# Design review: a nanobody against the hydrogenase maturation factor HypA

The target is the archaeal hydrogenase maturation factor HypA.

Target sequence: MHDAVIAKSILRDLEQYGSIKKAYLEIGELFGIEPDHLLEHLKEVSDIEFDVVQSKSEVICKDCKFKGQANITMRMHDFVLYDCPKCGSSVEVIKGDKIIIVKVEK

Starting binder, a nanobody (VHH) numbered sequentially along its chain: EVQLVESGGGLVQPGGSLRLSCTASGMSGKIDRMGWYRQAPGNQRELAATITDRGRIKYADSVKGRFTISRDKNTVYLQMNSLKPEDTAVYYCHLLYRRSIGIAFAYWGQGTQVTVSS

Backbone model:
């Protein structure tokens, strides 16, 4: 399952910090996982406390030069479809397509 | 362990220039982006400039035309020209670093003071 693979990857990457009590995650709105679903998987396999927030995207449209939040047209289980809210063209993502481990607490 | 080493801050007169540098080391993955954020007393930390692994650059409106960001491998530079008292702040190197596709880590330097005063 995509969510379980992502959860395992996060936990493996957190090992570099040693023993931790809490981690703060930022999930870009264009990343294809729902925050609540990720949190459920993380709780199943770890005693670490997680603070998970979703963040807005920032995109640039080369066709009409729009810069701002992407227009999300569909949210699937594994991915998000999006375009330029002004003209509907494809956009370049500046931010909002990643999970960021912002900080940890020991 | 990832480490960021910053240098180049100091005291300058209005209209002066400074060049900041920040070198990242201890990485086993890829740099997603590097940049500079700044924090004046009493304010929140704000972006000054950032450069992505593909070379896309973003500047805060307040520094456009005066600051230039560049990167050479694991070192990011900020050339700050035409400095104003409003640029006085602690400047933090920022690294967004990834080991896996889609998952990144934020790292911050210790900060370097830039003071613009006559």
């Amino acid at each position: 399952m995509h969510d379980a693979v992502i959860a395992k990857s996060i936990l493996r990457d957190l090992e570099q910090y040693g023993s931790i009590k809490k981690a703060y995650l930022e999930i870009g709105e264009l990343f294809g996982i729902e925050p609540d679903h990720l949190l459920e998987h993380l709780k199943e396999v770890s005693d670490i406390e997680f603070d998970v927030v979703q963040s807005k995207s920032e995109v640039i449209c080369k066709d009409c030069k729009f810069k701002g939040q992407a227009n999300i047209t569909m949210r699937m289980h594994d991915f998000v479809l999006y375009d330029c809210p002004k003209c509907g063209s494809s956009v370049e993502v500046i931010k909002g397509d990643k999970i960021i481990i912002v900080k940890v607490e020991k | 362990e990832v480490q960021l080493v910053e240098s180049g801050g100091g005291l300058v007169q209005p209209g002066g220039s400074l060049r900041l540098s920040c070198t990242a080391s201890g990485m086993s993955g890829k740099i997603d982006r590097m940049g500079w954020y700044r924090q004046a007393p009493g304010n929140q930390r704000e972006l000054a400039a950032t450069i992505t692994d593909r070379g896309r650059i973003k500047y805060a409106d307040s520094v456009k035309g005066r600051f230039t960001i560049s990167r050479d491998k694991n070192t990011v530079y900020l050339q700050m020209n035409s400095l104003k008292p409003e640029d006085t702040a602690v400047y933090y190197c920022h690294l967004l670093y990834r080991r896996s596709i889609g998952i990144a880590f934020a790292y911050w330097g210790q900060g370097t003071q830039v003071t613009v005063s006559s």

The structures and the effects on binding described here are computed from models, and none has yet been tested by experiment.

## 1. p.Arg56Lys

Introducing p.Arg56Lys is predicted to lower binding to the target. In the starting design, binder Arg56 in CDR2 lies against target strand residues Ile60, Glu92 and Ile94. It forms a salt bridge with Glu92 but also sits near the like-charged target Lys62. The lysine variant has no reliably modelled pose, so its contacts can't explain the loss. The starting design remains the best design so far.

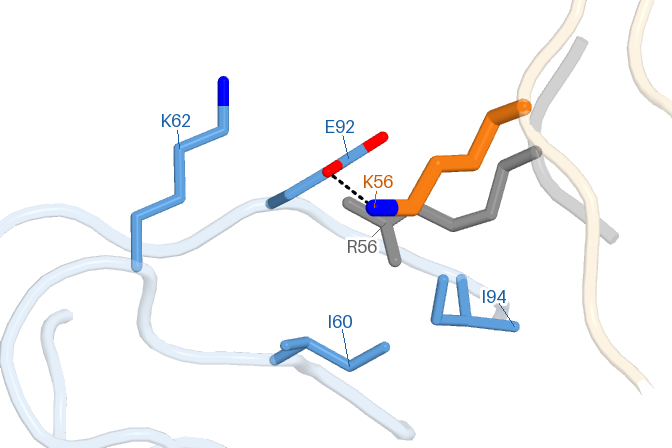
Close-up of p.Arg56Lys, with target residues Ile60, Lys62, Glu92 and Ile94. The close-ups each come from a single predicted structure, whose polar contacts are dashed; the discussion ignores those that don't recur across predictions.

## 2. p.Arg56Leu

Predicted binding of this binder to the target, given p.Arg56Leu, rises. The change gives up the salt bridge with target Glu92, and binder Leu56 makes only light contact with Glu92 and Ile94. Elsewhere, binder Ser100 gains a hydrogen bond to target Asp13, while Ile103 and Phe105 reach helix residues Ile10 and Leu14. One likely reason for the gain is that an uncharged side chain no longer places a positive charge near target Lys62. This variant becomes the best design so far.

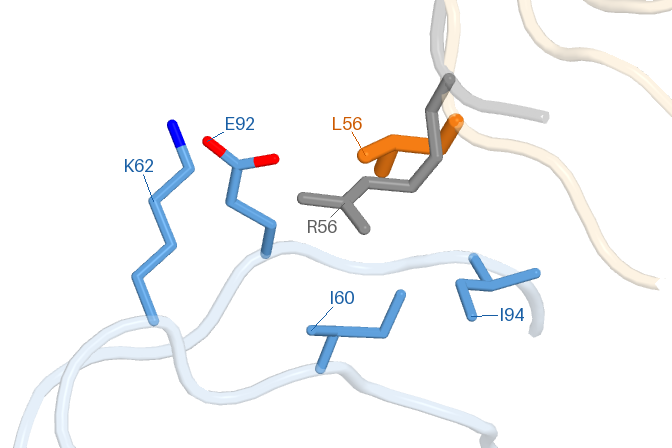
Close-up of p.Arg56Leu, with target residues Ile60, Lys62, Glu92 and Ile94.

## 3. p.Ala104Leu

Swapping in p.Ala104Leu is expected to leave the binder a stronger binder of the target. Position 104 is in CDR3, where its backbone pairs with target strand residues Ile99 and Ile101. That pairing survives, and the leucine side chain adds contacts with Lys98 and Ile100. Binder Tyr107 also comes to rest against target Tyr17. The cost is at binder Asp32, which loses its salt bridge with Lys98. The larger nonpolar surface probably more than repays that loss. The change is carried forward.

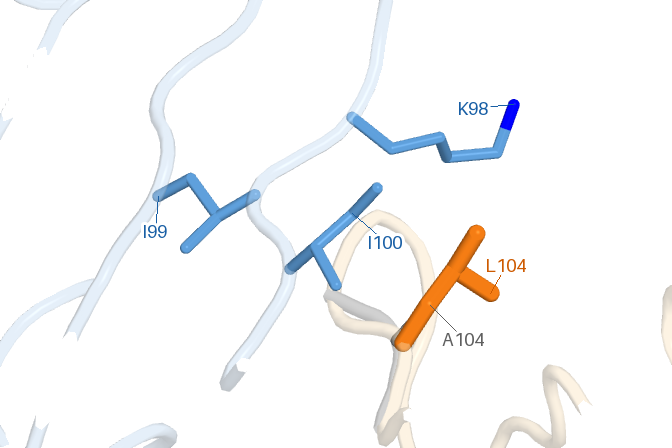
Close-up of p.Ala104Leu, with target residues Lys98, Ile99 and Ile100.

## 4. p.Phe105Leu

Introducing p.Phe105Leu is predicted to raise binding to the target. Binder Phe105, in CDR3, touches Asp13 and Tyr17 on a target helix and Ile101 on a strand. Leu105 keeps the two helix contacts but loses Ile101, and binder Tyr107 loses its hydrogen bond to Tyr17. Binder Arg54, away in CDR2, gains a salt bridge with target Glu92. That new charge pair may help, though the local contacts alone don't account for the gain. This variant is the new best design so far.

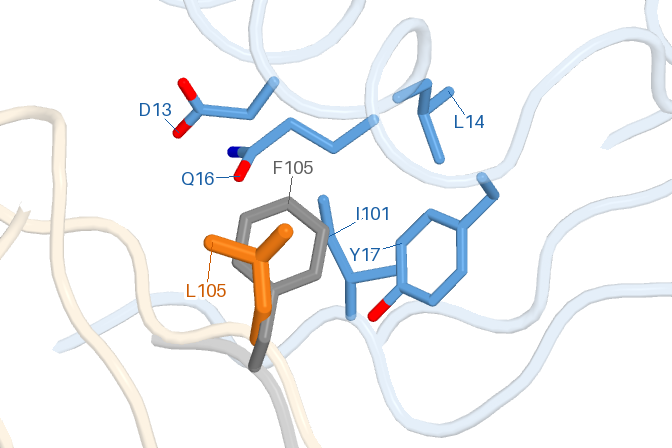
Close-up of p.Phe105Leu, with target residues Asp13, Leu14, Gln16, Tyr17 and Ile101.

## 5. p.Ser100Glu

Predicted binding of this binder to the target, given p.Ser100Glu, drops. Binder Ser100, in CDR3, hydrogen-bonds to target Asp13. Glu100 loses that bond and forms a salt bridge with target Arg12 instead. The new pairing doesn't make up the difference, perhaps because the change puts a second negative charge in the neighborhood of Asp13. The best design so far keeps Ser100.

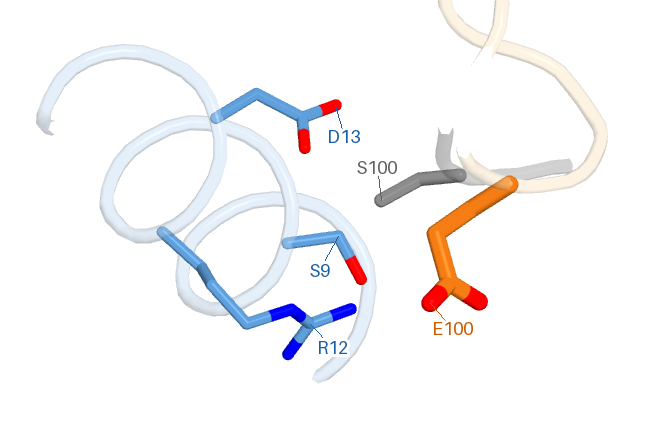
Close-up of p.Ser100Glu, with target residues Ser9, Arg12 and Asp13.

## 6. p.Leu105Lys

Swapping in p.Leu105Lys is expected to leave the binder a weaker binder of the target. Binder Leu105 rests against target Asp13 and Tyr17. Lys105 holds both contacts, adds Ile101, and forms hydrogen bonds to Gln16 and to the backbone of Asp13. On paper this is the richer set of contacts, so the contacts don't explain the loss. The best design so far keeps Leu105.

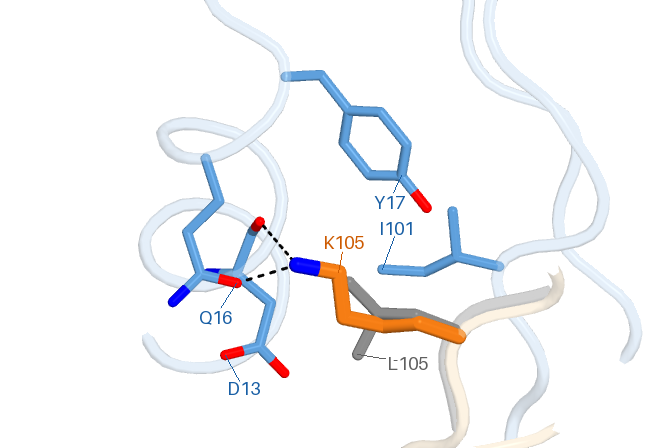
Close-up of p.Leu105Lys, with target residues Asp13, Gln16, Tyr17 and Ile101.

## 7. p.Asp53Ser and p.Arg99Leu

Introducing p.Asp53Ser and p.Arg99Leu together is predicted to raise binding to the target. Position 53, in CDR2, has no steady contact with the target before or after the change. In CDR3, binder Arg99 lies against target Gln16, and Leu99 keeps that contact while adding Asp13. The extra contact at position 99 may contribute, but the two changes are never separated, so neither can be given the credit. Both are carried forward.

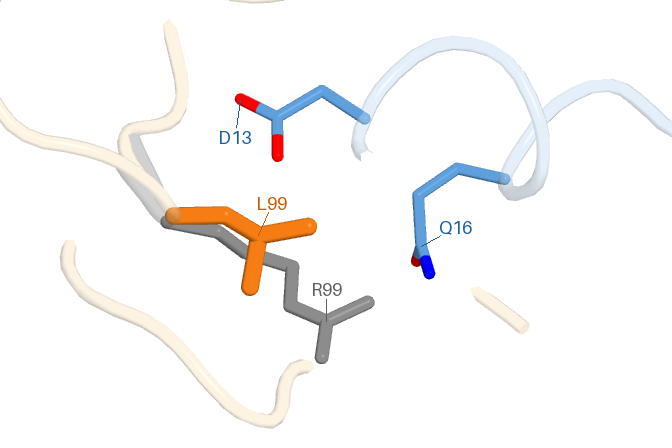
Close-up of p.Arg99Leu, with target residues Asp13 and Gln16.

## 8. p.Ala106Glu

Predicted binding of this binder to the target, given p.Ala106Glu, drops by a large margin. Binder Ala106, late in CDR3, pairs through its backbone with target Ile101, makes a second backbone hydrogen bond to Tyr17, and touches Val102. The glutamate variant has no pose that can be trusted, so there are no new contacts to reason from. The best design so far keeps Ala106.

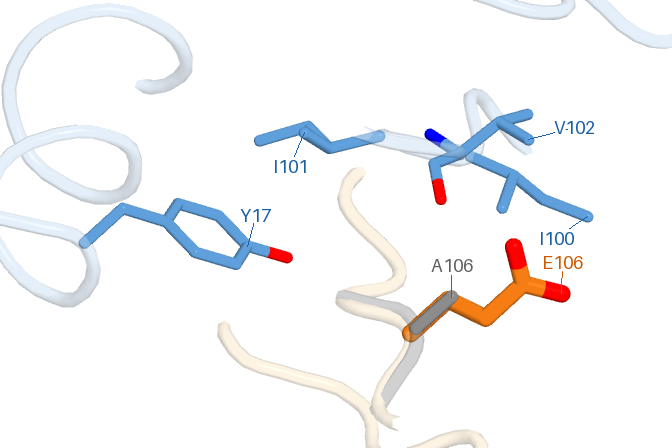
Close-up of p.Ala106Glu, with the variant laid onto the earlier design's pose and target residues Tyr17, Ile100, Ile101 and Val102.

## 9. p.Thr52Phe

Swapping in p.Thr52Phe is expected to leave the binder about as good a binder of the target. Binder Thr52, in CDR2, has no steady contact, whereas Phe52 lies against target Ile94. In exchange, binder Arg33 loses its hydrogen bond to the backbone of Ile94, and Arg54 loses its salt bridge with Glu92. The new nonpolar contact and the lost polar ones probably cancel out. The change is not carried forward.

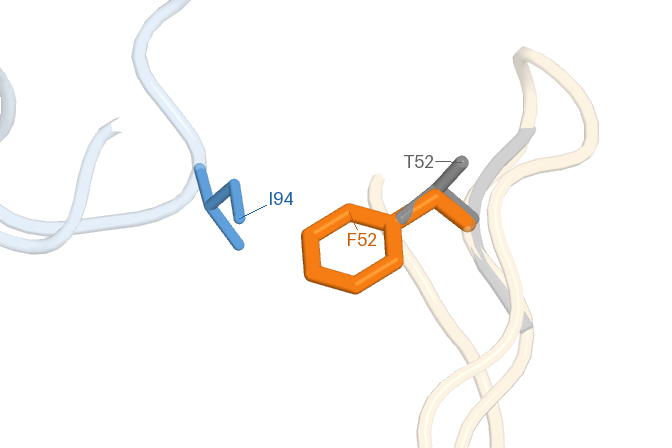
Close-up of p.Thr52Phe, with target residue Ile94.

## 10. p.Leu105Phe

Introducing p.Leu105Phe is predicted to lower binding to the target. In the best design so far, binder Leu105 touches target Asp13, Gln16 and Tyr17. Phe105 keeps Tyr17 and gains Ile101 but loses the other two. Binder Tyr107 gains a hydrogen bond to Tyr17, while Leu99 loses Gln16 and the backbone of Ala106 loses its bond to Tyr17. The bulkier ring may be disturbing its neighbors. Leu105 stays.

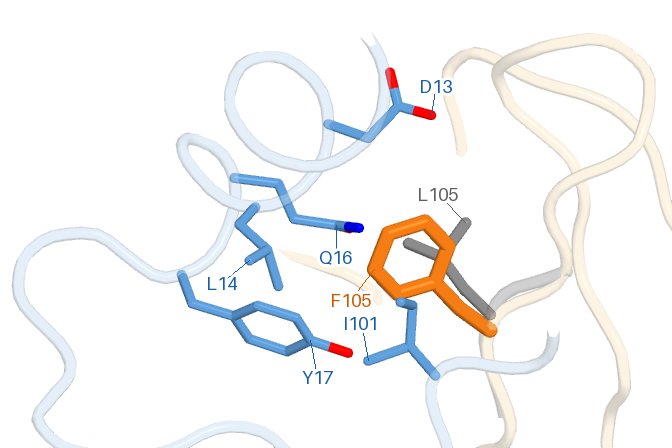
Close-up of p.Leu105Phe, with target residues Asp13, Leu14, Gln16, Tyr17 and Ile101.

## 11. p.Gly102Ala and p.Leu105Phe

Predicted binding of this binder to the target, given p.Gly102Ala and p.Leu105Phe, drops sharply. Binder Gly102, in CDR3, pairs through its backbone with target Ile99. Ala102 keeps that pairing and also touches Phe31, in a target loop. Phe105 reaches Asp13, Tyr17 and Ile101, but the contacts from Leu99 to Gln16 and from the Ala106 backbone to Tyr17 are lost again. Phe105 alone costs less in the same design, so the added methyl group at position 102 probably does further harm, though the contacts don't show how. Neither change is kept.

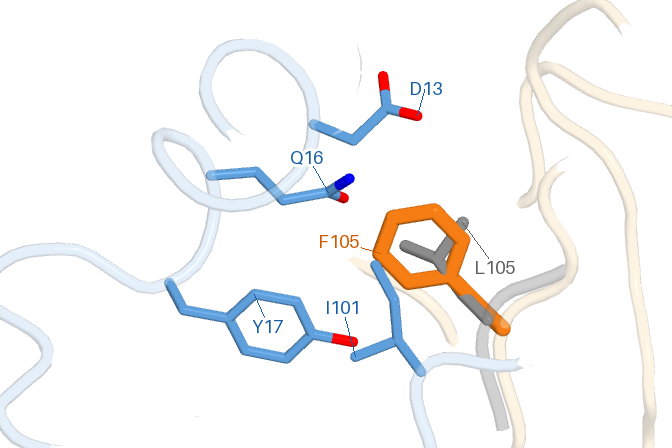
Close-up of p.Leu105Phe in the variant that also carries p.Gly102Ala, with target residues Asp13, Gln16, Tyr17 and Ile101.

## 12. p.Thr52Phe, p.Lys58Asn, p.Leu105Arg and p.Ala106Glu

Swapping in p.Thr52Phe, p.Lys58Asn, p.Leu105Arg and p.Ala106Glu is expected to leave the binder a far stronger binder of the target. In CDR2, Phe52 again meets target Ile94. Asn58 gives up the salt bridge that Lys58 made with Glu58, but hydrogen-bonds to Lys67 and touches Ile94.

In CDR3, the Arg105 side chain replaces leucine's helix contacts with hydrogen bonds to Tyr17 and to the backbone of Ile101 and Val102, and it also lies against Ile101. Glu106 keeps the backbone pairing with Ile101 and touches Ile100. Binder Ser28 and Arg54 gain hydrogen bonds too, to Gln16 and to the backbone of Val93.

In the same parent design, Phe52 alone leaves predicted binding level and Glu106 alone lowers it greatly, so neither explains the gain by itself. Arginine's added polar contacts may matter, but the credit belongs to the group. All four changes enter the best design so far.

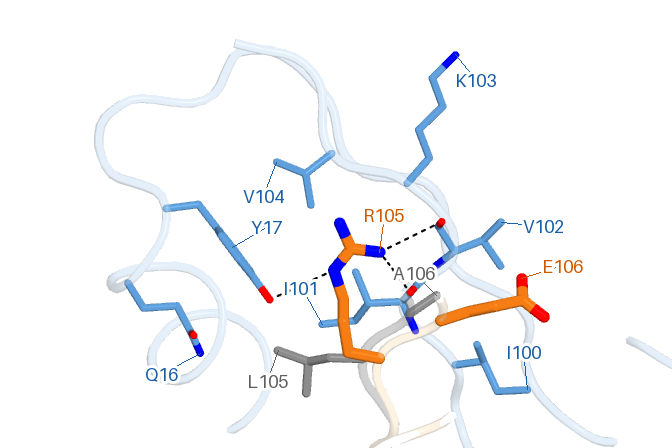
Close-up of p.Leu105Arg and p.Ala106Glu, with target residues Gln16, Tyr17, Ile100, Ile101, Val102, Lys103 and Val104.

## 13. p.Asn58Met, p.Leu99His, p.Leu104Phe and p.Tyr107Val

Introducing p.Asn58Met, p.Leu99His, p.Leu104Phe and p.Tyr107Val is predicted to lower binding to the target. Met58 touches target Ile60 and Ile94 but loses the hydrogen bond to Lys67. His99 gains hydrogen bonds to Gln16 and Tyr17, and Phe104 keeps leucine's contacts. Val107 loses what little contact Tyr107 had with Tyr17. Nearby, the Tyr59 backbone releases Lys67 and Glu106 moves off Ile100. Methionine's inability to replace asparagine's polar contact may contribute, but the group can't be untangled. None of the four is kept.

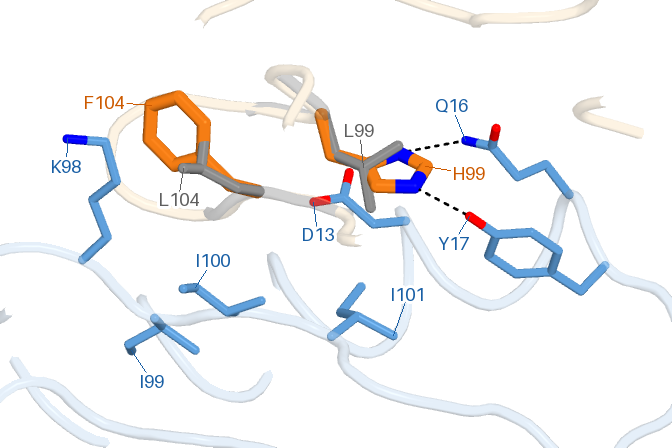
Close-up of p.Leu99His and p.Leu104Phe, with target residues Asp13, Gln16, Tyr17, Lys98, Ile99, Ile100 and Ile101.

## 14. p.Phe52Trp, p.Arg54Leu, p.Tyr59Gln and p.Tyr107Asn

Predicted binding of this binder to the target, given p.Phe52Trp, p.Arg54Leu, p.Tyr59Gln and p.Tyr107Asn, drops heavily. Trp52 still meets target Ile94. Binder Arg54, however, has a salt bridge with Glu92 and a hydrogen bond to the backbone of Val93, and Leu54 has no steady contact at all. The backbone bond from position 59 to Lys67 is also lost, and Asn107 touches nothing steadily. The missing positive charge opposite Glu92 is a plausible cause, though not an isolated one. The best design so far is unchanged.

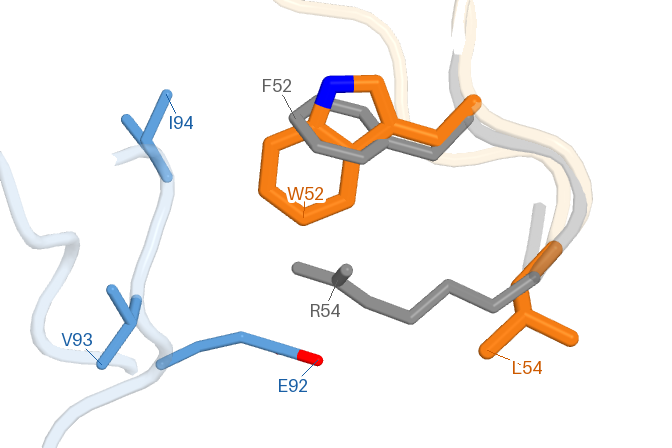
Close-up of p.Phe52Trp and p.Arg54Leu, with target residues Glu92, Val93 and Ile94.

## 15. p.Ile103Val

Swapping in p.Ile103Val is expected to leave the binder about as good a binder of the target. Binder Ile103, in CDR3, touches Ser9 and Ile10 on a target helix and Ile101 on a strand. The smaller Val103 keeps only Ile101, while binder Ser100 gains a hydrogen bond to Ser9. That bond may offset the lost nonpolar contact. Ile103 stays in the best design so far.

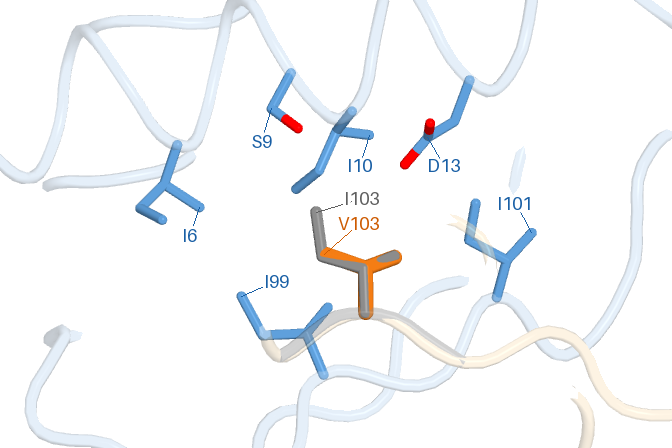
Close-up of p.Ile103Val, with target residues Ile6, Ser9, Ile10, Asp13, Ile99 and Ile101.

## 16. p.Phe52His, p.Leu56Tyr, p.Glu106Gln and p.Tyr107Met

Introducing p.Phe52His, p.Leu56Tyr, p.Glu106Gln and p.Tyr107Met is predicted to lower binding to the target. His52 still touches target Ile94, and Tyr56 gains Ile60, Ile94 and a hydrogen bond to Glu92. Gln106 keeps its backbone pairing with Ile101 but trades Ile100 for Val102, and Met107 has no steady contact. Hydrogen bonds disappear elsewhere: Ser28 to Gln16, Arg33 to the backbone of Ile94, and the Tyr59 backbone to Lys67. These polar losses may outweigh the gains at Tyr56, but no single change can be blamed. None is carried forward.

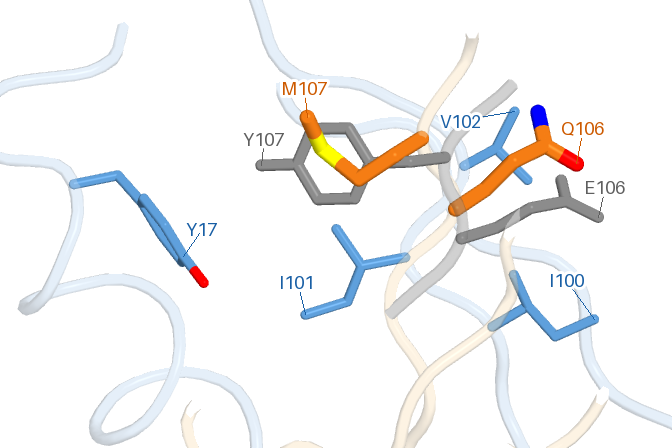
Close-up of p.Glu106Gln and p.Tyr107Met, with target residues Tyr17, Ile100, Ile101 and Val102.

## 17. p.Tyr97Leu and p.Ile101Leu

Predicted binding of this binder to the target, given p.Tyr97Leu and p.Ile101Leu, stays about level. Both positions are in CDR3. Binder Tyr97 hydrogen-bonds to target Tyr17, and Leu97 has no steady contact. Binder Ile101 has none to begin with, while Leu101 touches Met1. Binder Tyr107 gains a hydrogen bond to Tyr17, which may stand in for the one lost at position 97. The best design so far keeps Tyr97 and Ile101.

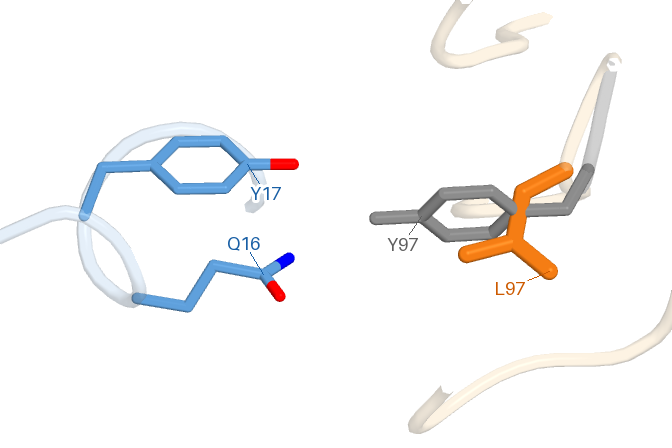
Close-up of p.Tyr97Leu, with target residues Gln16 and Tyr17.

## 18. p.Ser100Gln and p.Arg105Phe

Swapping in p.Ser100Gln and p.Arg105Phe is expected to leave the binder a far weaker binder of the target. Gln100 keeps serine's hydrogen bond to target Asp13 and adds one to the backbone of Ser9. Phe105 touches Asp13, Gln16, Tyr17 and Ile101, but arginine's hydrogen bonds to Tyr17 and to the backbone of Ile101 and Val102 are gone. A phenylalanine side chain can't form such bonds, which probably accounts for part of the drop, although the two changes are not separated. Neither is kept.

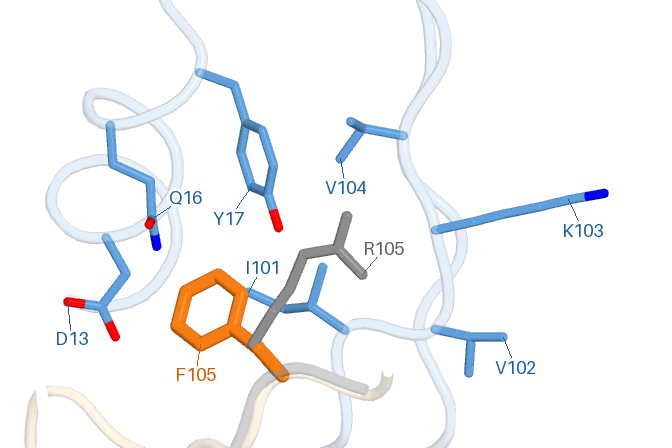
Close-up of p.Arg105Phe, with target residues Asp13, Gln16, Tyr17, Ile101, Val102, Lys103 and Val104.

## The final design

The overall best is the design from variant 12, predicted to bind far more strongly than the starting binder. It carries Phe52, Ser53, Leu56, Asn58, Leu99, Leu104, Arg105 and Glu106.

Final binder sequence: EVQLVESGGGLVQPGGSLRLSCTASGMSGKIDRMGWYRQAPGNQRELAATIFSRGLINYADSVKGRFTISRDKNTVYLQMNSLKPEDTAVYYCHLLYRLSIGILREYWGQGTQVTVSS

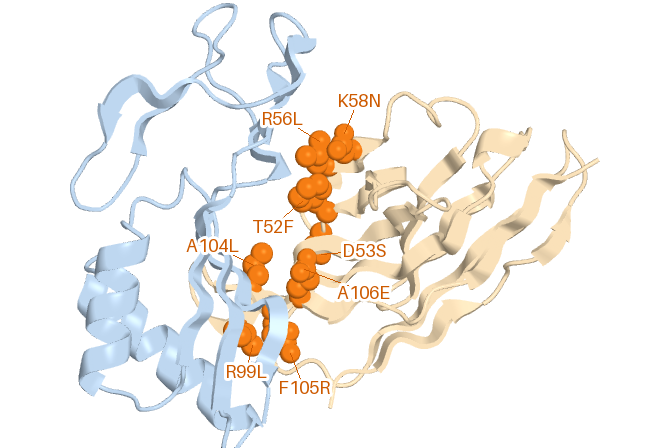
The whole final complex, with the target in pale blue, the binder in pale orange, and the side chains that differ from the start as orange spheres.

## What this target wants from a binder

The predictions favor a CDR3 that pairs with the target strand at Ile99 and Ile101 while also reaching the helix at Asp13 and Tyr17. Binder positions 102, 104 and 106 supply the strand pairing. Position 102 is best left as glycine, since alanine there appears costly. Position 104 favors leucine over alanine.

Position 105 is the most sensitive. Leucine is predicted to beat both phenylalanine and lysine, yet arginine belongs to the strongest design. Lysine's result warns against reading this as a simple call for positive charge. Glutamate at 106 is favored only in company: alone, in an earlier design, it is predicted to be very harmful.

Facing Asp13, a small polar serine at 100 is favored over glutamate. Position 103 needs a nonpolar side chain, with isoleucine and valine about equal.

In CDR2, position 56 favors uncharged leucine over arginine or lysine, whereas Arg54 appears worth keeping opposite Glu92. Phe52 and Asn58 suit Ile94 and Lys67 within the final combination, but their separate value is less certain: Phe52 alone is neutral, and Asn58 is never tried alone.

The main thing to avoid is judging a change by its number of contacts. Several variants gain contacts and are still predicted to bind less well.